Fitting a nanobody to the charged helical surface of a YerC/YecD protein

The chemical problem at this site was that an exposed phenylalanine and its greasy neighbors sat among lysines, arginines and an aspartate. A binder had to cover the hydrophobic patch while accommodating the charges around it. The target was the bacterial TrpR-like protein YerC/YecD, and the binder was a 114-residue nanobody. All structures here were modeled, and every verdict on binding is a prediction from the modeled interface, not a measurement.

Target sequence: MKKHRWMNDDTDELMLAMLQLKSLAEARAFFGDLLTEKEIRGAANRWKAAKMLDFGVGYRKIERVTGMSSATVSRIRRKMEEGLGGYRLMMGKLRQK

Starting nanobody: QVQLVESGGGLVQAGGSLRLSCAASGSTISNKQSGWYRQAPGKQRELVAAIISFDDTIYADSVKGRFTLSRDNAKNTVYLQMNSLKPEDTAVYYCNVGGLRGYWGQGTQVTVSS

Numbering runs sequentially along each chain, without an antibody scheme. Edits were always to the nanobody, and each mutant was compared with the template, meaning the best design up to that point.

The first mutant was I52F/G99D/G102D. In CDR2, I52 lay against target M52 and F55, while the CDR3 glycines grazed target D54 and F55 (G99) and R95 (G102). It ranked lower, with no reliable placement on the target. A crowded ring or an acid near target D54 could have contributed, but neither was isolated.

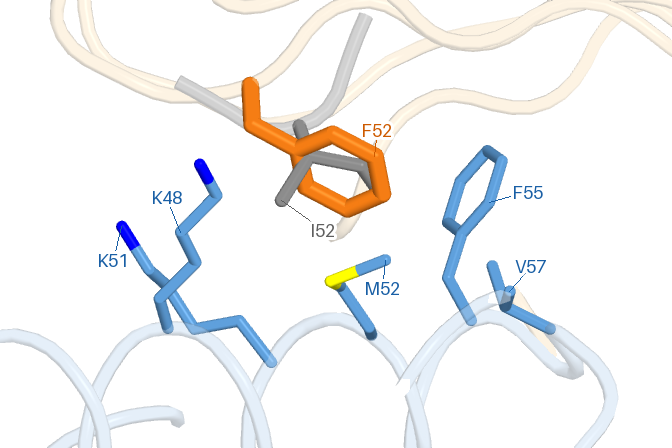
I52F near target M52 and F55, with the old side chain gray, the new one orange and target residues blue. Dashes in these pictures mark polar contacts in a single prediction; the text follows the consensus of the predictions, so the two can differ.

R101Y replaced a CDR3 arginine that rested against target R88 despite their like charges. The calculation disfavored it. No dependable complex emerged, so removing the apparent repulsion was evidently not enough.

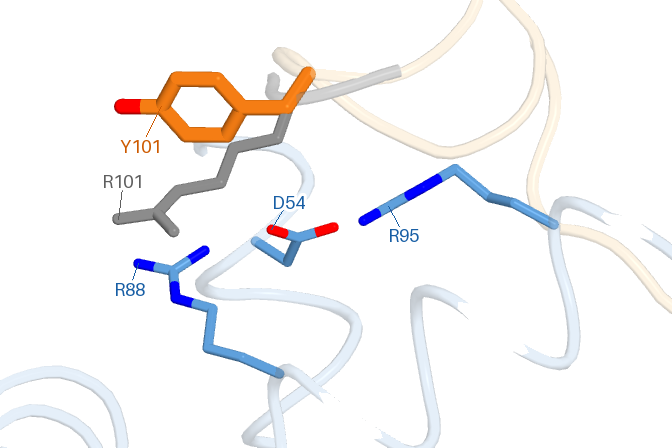
R101Y with target D54, R88 and R95.

Next came S27A/Y59F/L100I. S27 in CDR1 brushed target R95 and K97, and Y59 in CDR2 hydrogen-bonded through its backbone to target K61. L100 in CDR3 touched target F55 and G56 and shared a backbone hydrogen bond with D54. Predicted affinity decreased. These edits looked conservative, but the pose was too uncertain to reveal a cause.

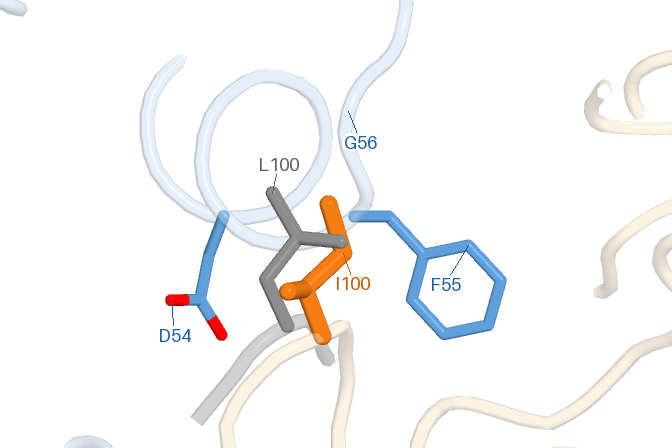
L100I beside target D54, F55 and G56.

I52Y/G99W/L100W put aromatics at three positions that touched or skimmed target F55. This mutant was predicted to bind worse and had no trustworthy pose. Three large rings may have exceeded the available room.

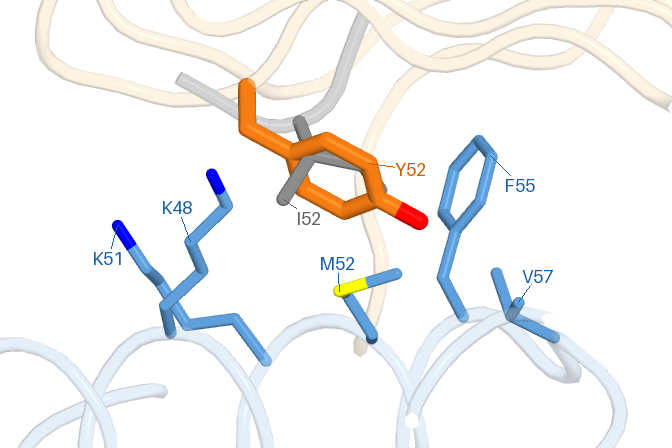
I52Y near target K51, M52 and F55.

S27D/G35V/L100Y changed the serine near target R95 and K97, a CDR1 glycine grazing F55, and the leucine against F55 and G56. It ranked below the template. Its binding mode was unresolved, leaving added bulk around target F55 as only a guess.

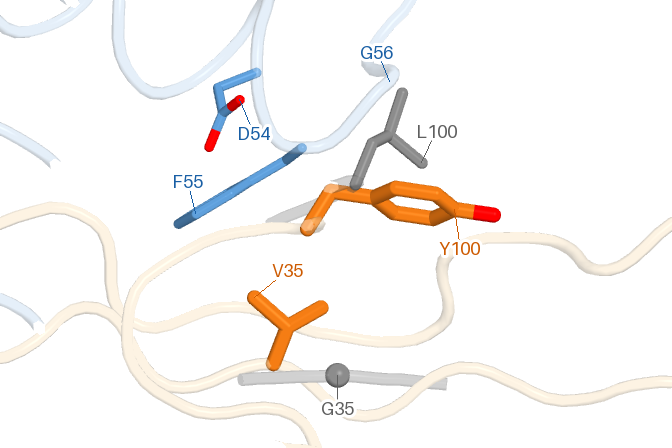
L100Y and G35V around target D54, F55 and G56.

G35I/R101E altered that same glycine and reversed the charge facing target R88. Predicted affinity fell. No convincing pose supported a salt bridge from E101, although the isoleucine could have masked any benefit.

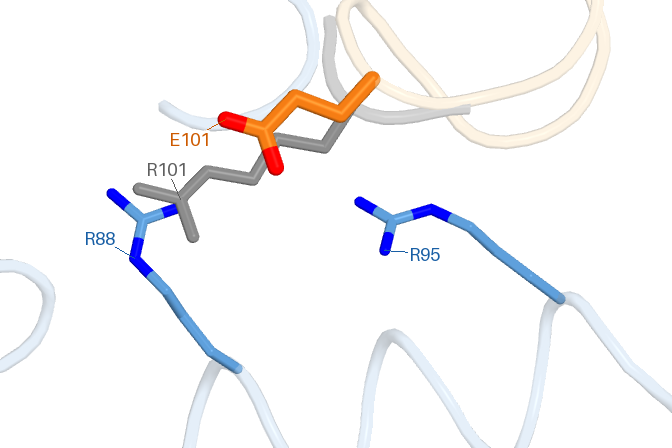
R101E with target R88 and R95.

S53A removed a CDR2 hydroxyl at a position that hydrogen-bonded to target K51. The calculation disfavored it and could not place it reliably. As a lone edit, it suggested that a polar partner for target K51 mattered.

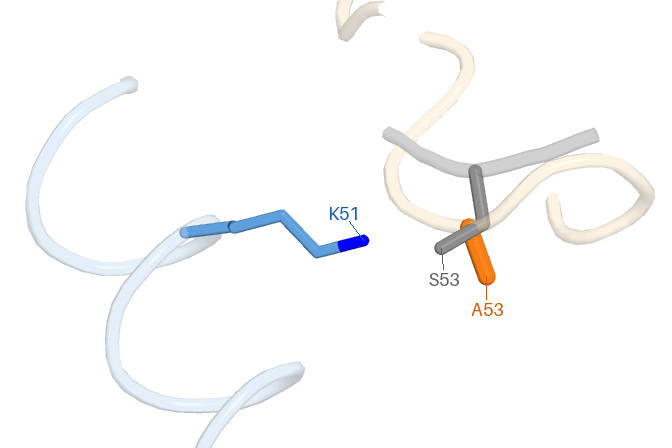
S53A next to target K51.

In N31R/G99P/R101G, CDR1 residue N31 had no steady target contact, G99 skimmed target D54 and F55, and R101 met R88. Predicted affinity increased, and this became the template. P99 settled against target M91 and R95, while R31 and G101 made no lasting contacts. Binder Q33 gained hydrogen bonds to target D54 and the K51 backbone, and binder K32 gained one to the R95 backbone. Binder D61 lost its salt bridge to target R64, and the backbone bonds of G98 and L100 rearranged. Since tyrosine at 101 had not helped, reshaping of CDR3 seemed a likelier explanation than charge removal alone.

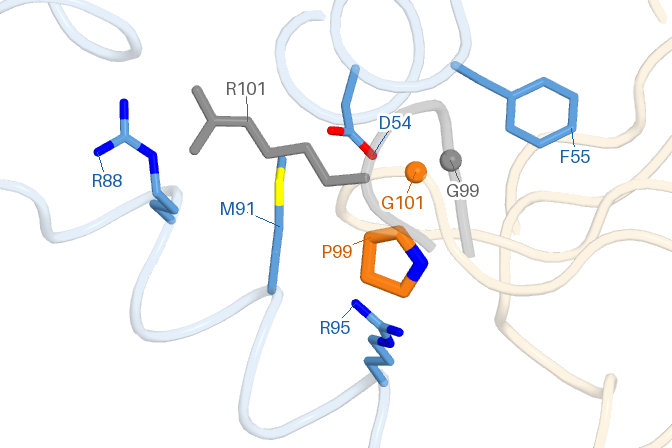
G99P and R101G near target F55, R88, M91 and R95.

S34Y/D56G/G98F enlarged two residues that only skirted target F55, in CDR1 and CDR3, and removed a CDR2 aspartate salt-bridged to target K48. It ranked far lower, without a credible pose. Crowding, the missing charge or both may have been responsible.

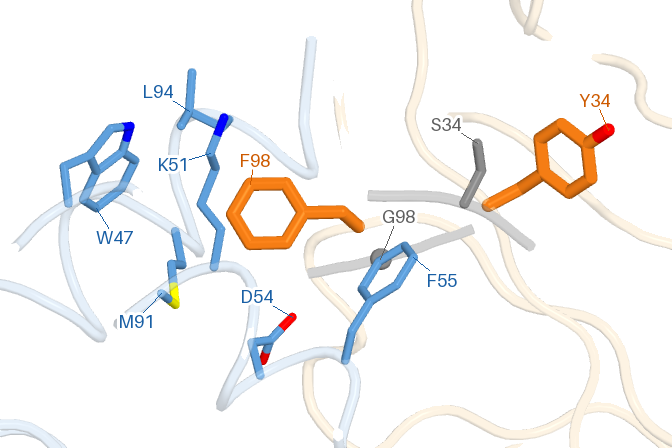
G98F and S34Y near target K51, D54, F55 and M91.

S27D was then tried alone, with S27 now hydrogen-bonded to the backbone of target K97. It was predicted to bind worse. D27 only brushed target R95 and K97, so it apparently gave up a hydrogen bond without earning a salt bridge.

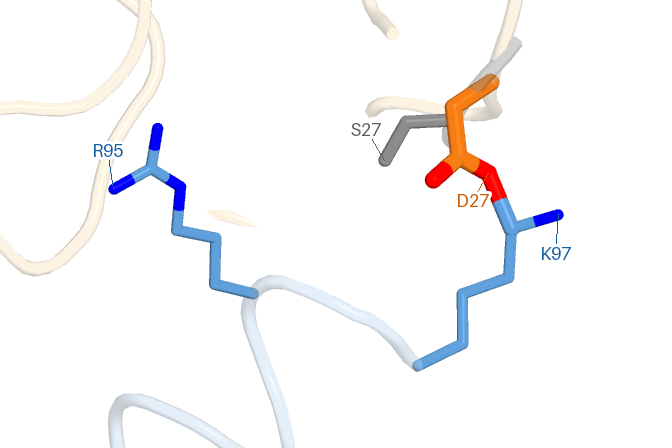
S27D beside target R95 and K97.

G35E/N96Y/L100K changed the glycine grazing target F55, a CDR3 asparagine against that ring, and L100, which now touched target R88 and M91 and bonded through its backbone to D54 and R95. Predicted affinity decreased sharply, and the placement was unreliable. A charge and a bulky ring beside target F55 were plausible liabilities, so the lysine could not be judged separately.

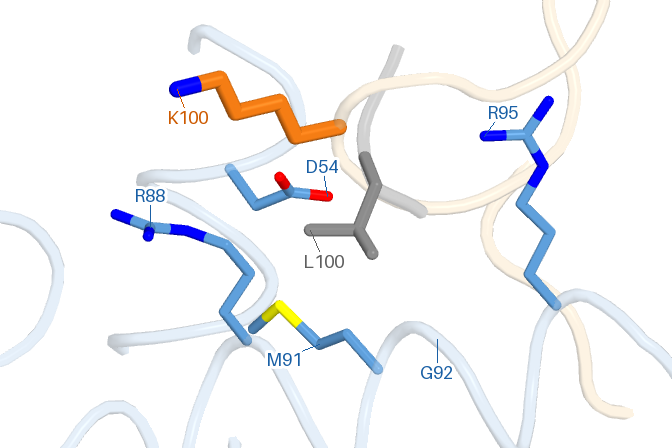
L100K, laid onto the template's pose, near target D54, R88, M91 and R95.

S53N swapped the serine bonded to target K51 for a longer polar residue. The calculation favored it, and it was carried forward. N53 kept the hydrogen bond. Its amide may have reached the lysine more comfortably, though the contacts did not explain the gain.

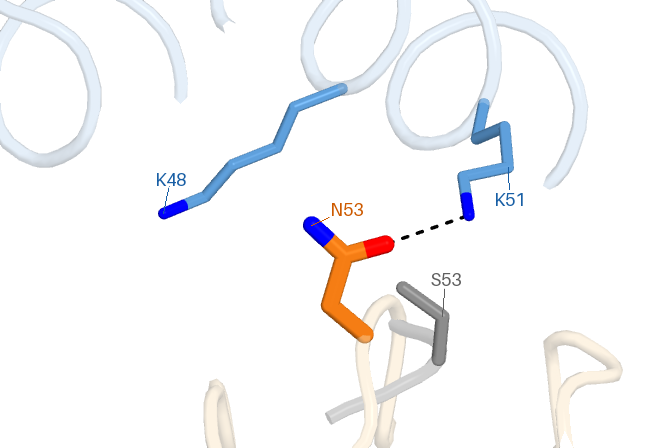
S53N with target K48 and K51.

Q33D/Y59R/P99G followed. Q33 lay against target K51 and F55 and hydrogen-bonded to D54 and the K51 backbone, Y59 had its backbone bond to K61, and P99 rested on M91 and R95. This mutant ranked far higher and became the template. D33 formed a salt bridge with target K51 while still touching F55, whereas R59 and G99 made only glancing contacts. Binder D55 gained a salt bridge to target K48, and G98 regained its backbone bond to R95. Binder S27 lost its bond to target K97, and L47 and A50 left F55. Pairing acids with both lysines probably helped, but no edit could take sole credit.

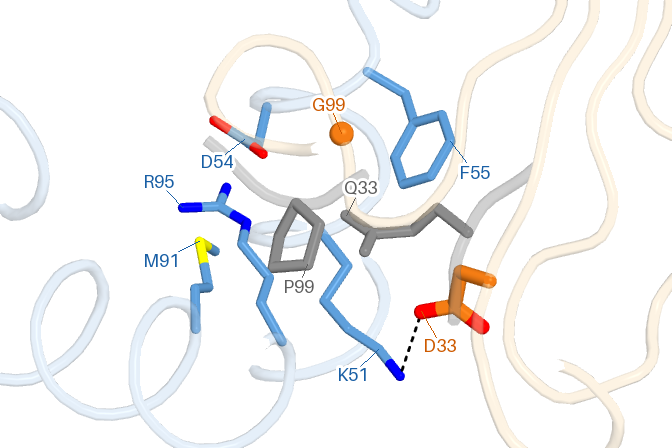
Q33D and P99G near target K51, D54, F55 and R95.

S34L/L100R changed a serine at the fringe of target F55 and the leucine that now lay against D54 and F55, with a backbone bond to D54. Predicted affinity rose, and both edits were kept. R100 retained those contacts and added hydrogen bonds, including to the backbone of target L53 and D54, while L34 still only grazed F55. Binder L47 returned to target F55, and Y103 met R95. Arginine likely suited the exposed carbonyls at this helix end, although it was never tested alone.

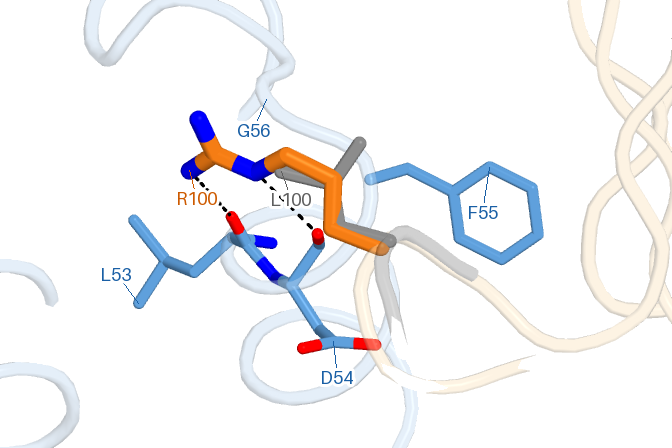
L100R beside target L53, D54, F55 and G56.

D33Y/L34Y/G35L replaced the aspartate paired with target K51 and the two following residues, both marginal to F55. It was strongly disfavored by the calculation. Y33 hydrogen-bonded to target K51, Y34 made no steady contact, and L35 reached F55. Binder D56 gained a salt bridge to target K48, but Y37 lost its packing against F55, L47 against V57, and I52 against K51. The added bulk probably displaced existing contacts, on top of losing the ion pair at 33.

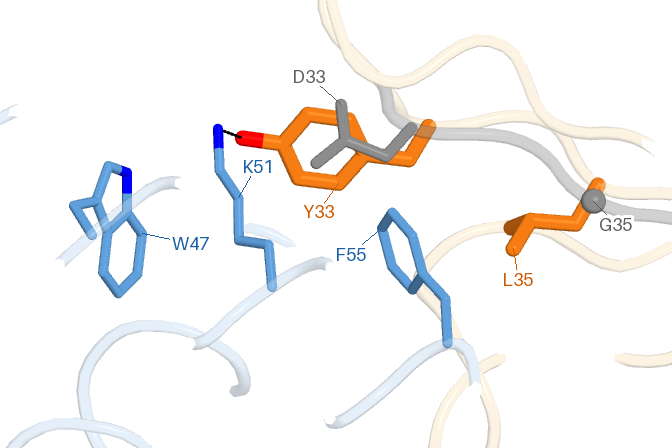
D33Y and G35L near target W47, K51 and F55.

N53S reverted the asparagine that touched target K48 and hydrogen-bonded to K51. The mutant ranked lower. S53 kept both contacts, but binder K32 lost its bond to the target R95 backbone. Asparagine had now outranked serine in two backgrounds, perhaps through subtle positioning of the loops.

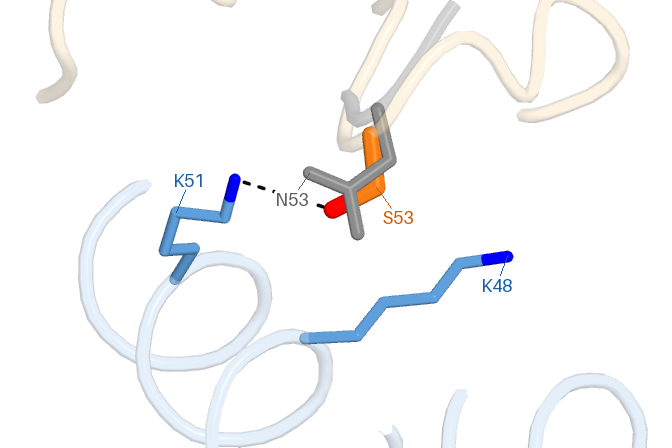
N53S with target K48 and K51.

The best design overall was the template established by S34L/L100R. It carried N31R/Q33D/S34L/S53N/Y59R/L100R/R101G, with position 99 back at glycine. It had a confidently modeled interface and was predicted to bind far better than the start.

Final nanobody: QVQLVESGGGLVQAGGSLRLSCAASGSTISRKDLGWYRQAPGKQRELVAAIINFDDTIRADSVKGRFTLSRDNAKNTVYLQMNSLKPEDTAVYYCNVGGRGGYWGQGTQVTVSS

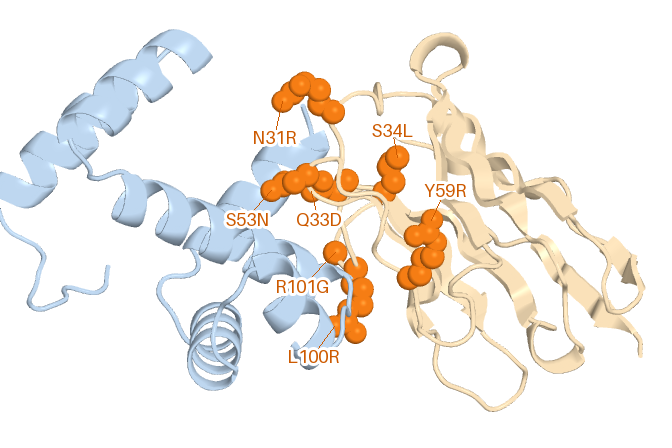
The whole final complex, with the target pale blue, the nanobody pale orange and side chains that differ from the start as orange spheres.

Overall, the predictions favored a snug cover over target F55, M52 and V57, supplied by binder Y37, L47, I52 and I58. Around it they favored aspartates at binder 33 and 55 for target K51 and K48, asparagine at 53, and arginine at 100 for the backbone of target L53 and D54. Binder S27 and K32 held the target's C-terminal backbone by hydrogen bonds, while the G98 and G101 backbones and the Y103 ring engaged target R95.

The calculations argued against alanine at binder 53, aspartate at 27 and tyrosine at 101. Every mutant that enlarged binder G35 or added aromatics around target F55 also ranked lower, although those edits always came in groups. The predicted preference was to keep glycine at 35, leave the hydrophobic center uncrowded, and surround it with well-placed polar partners.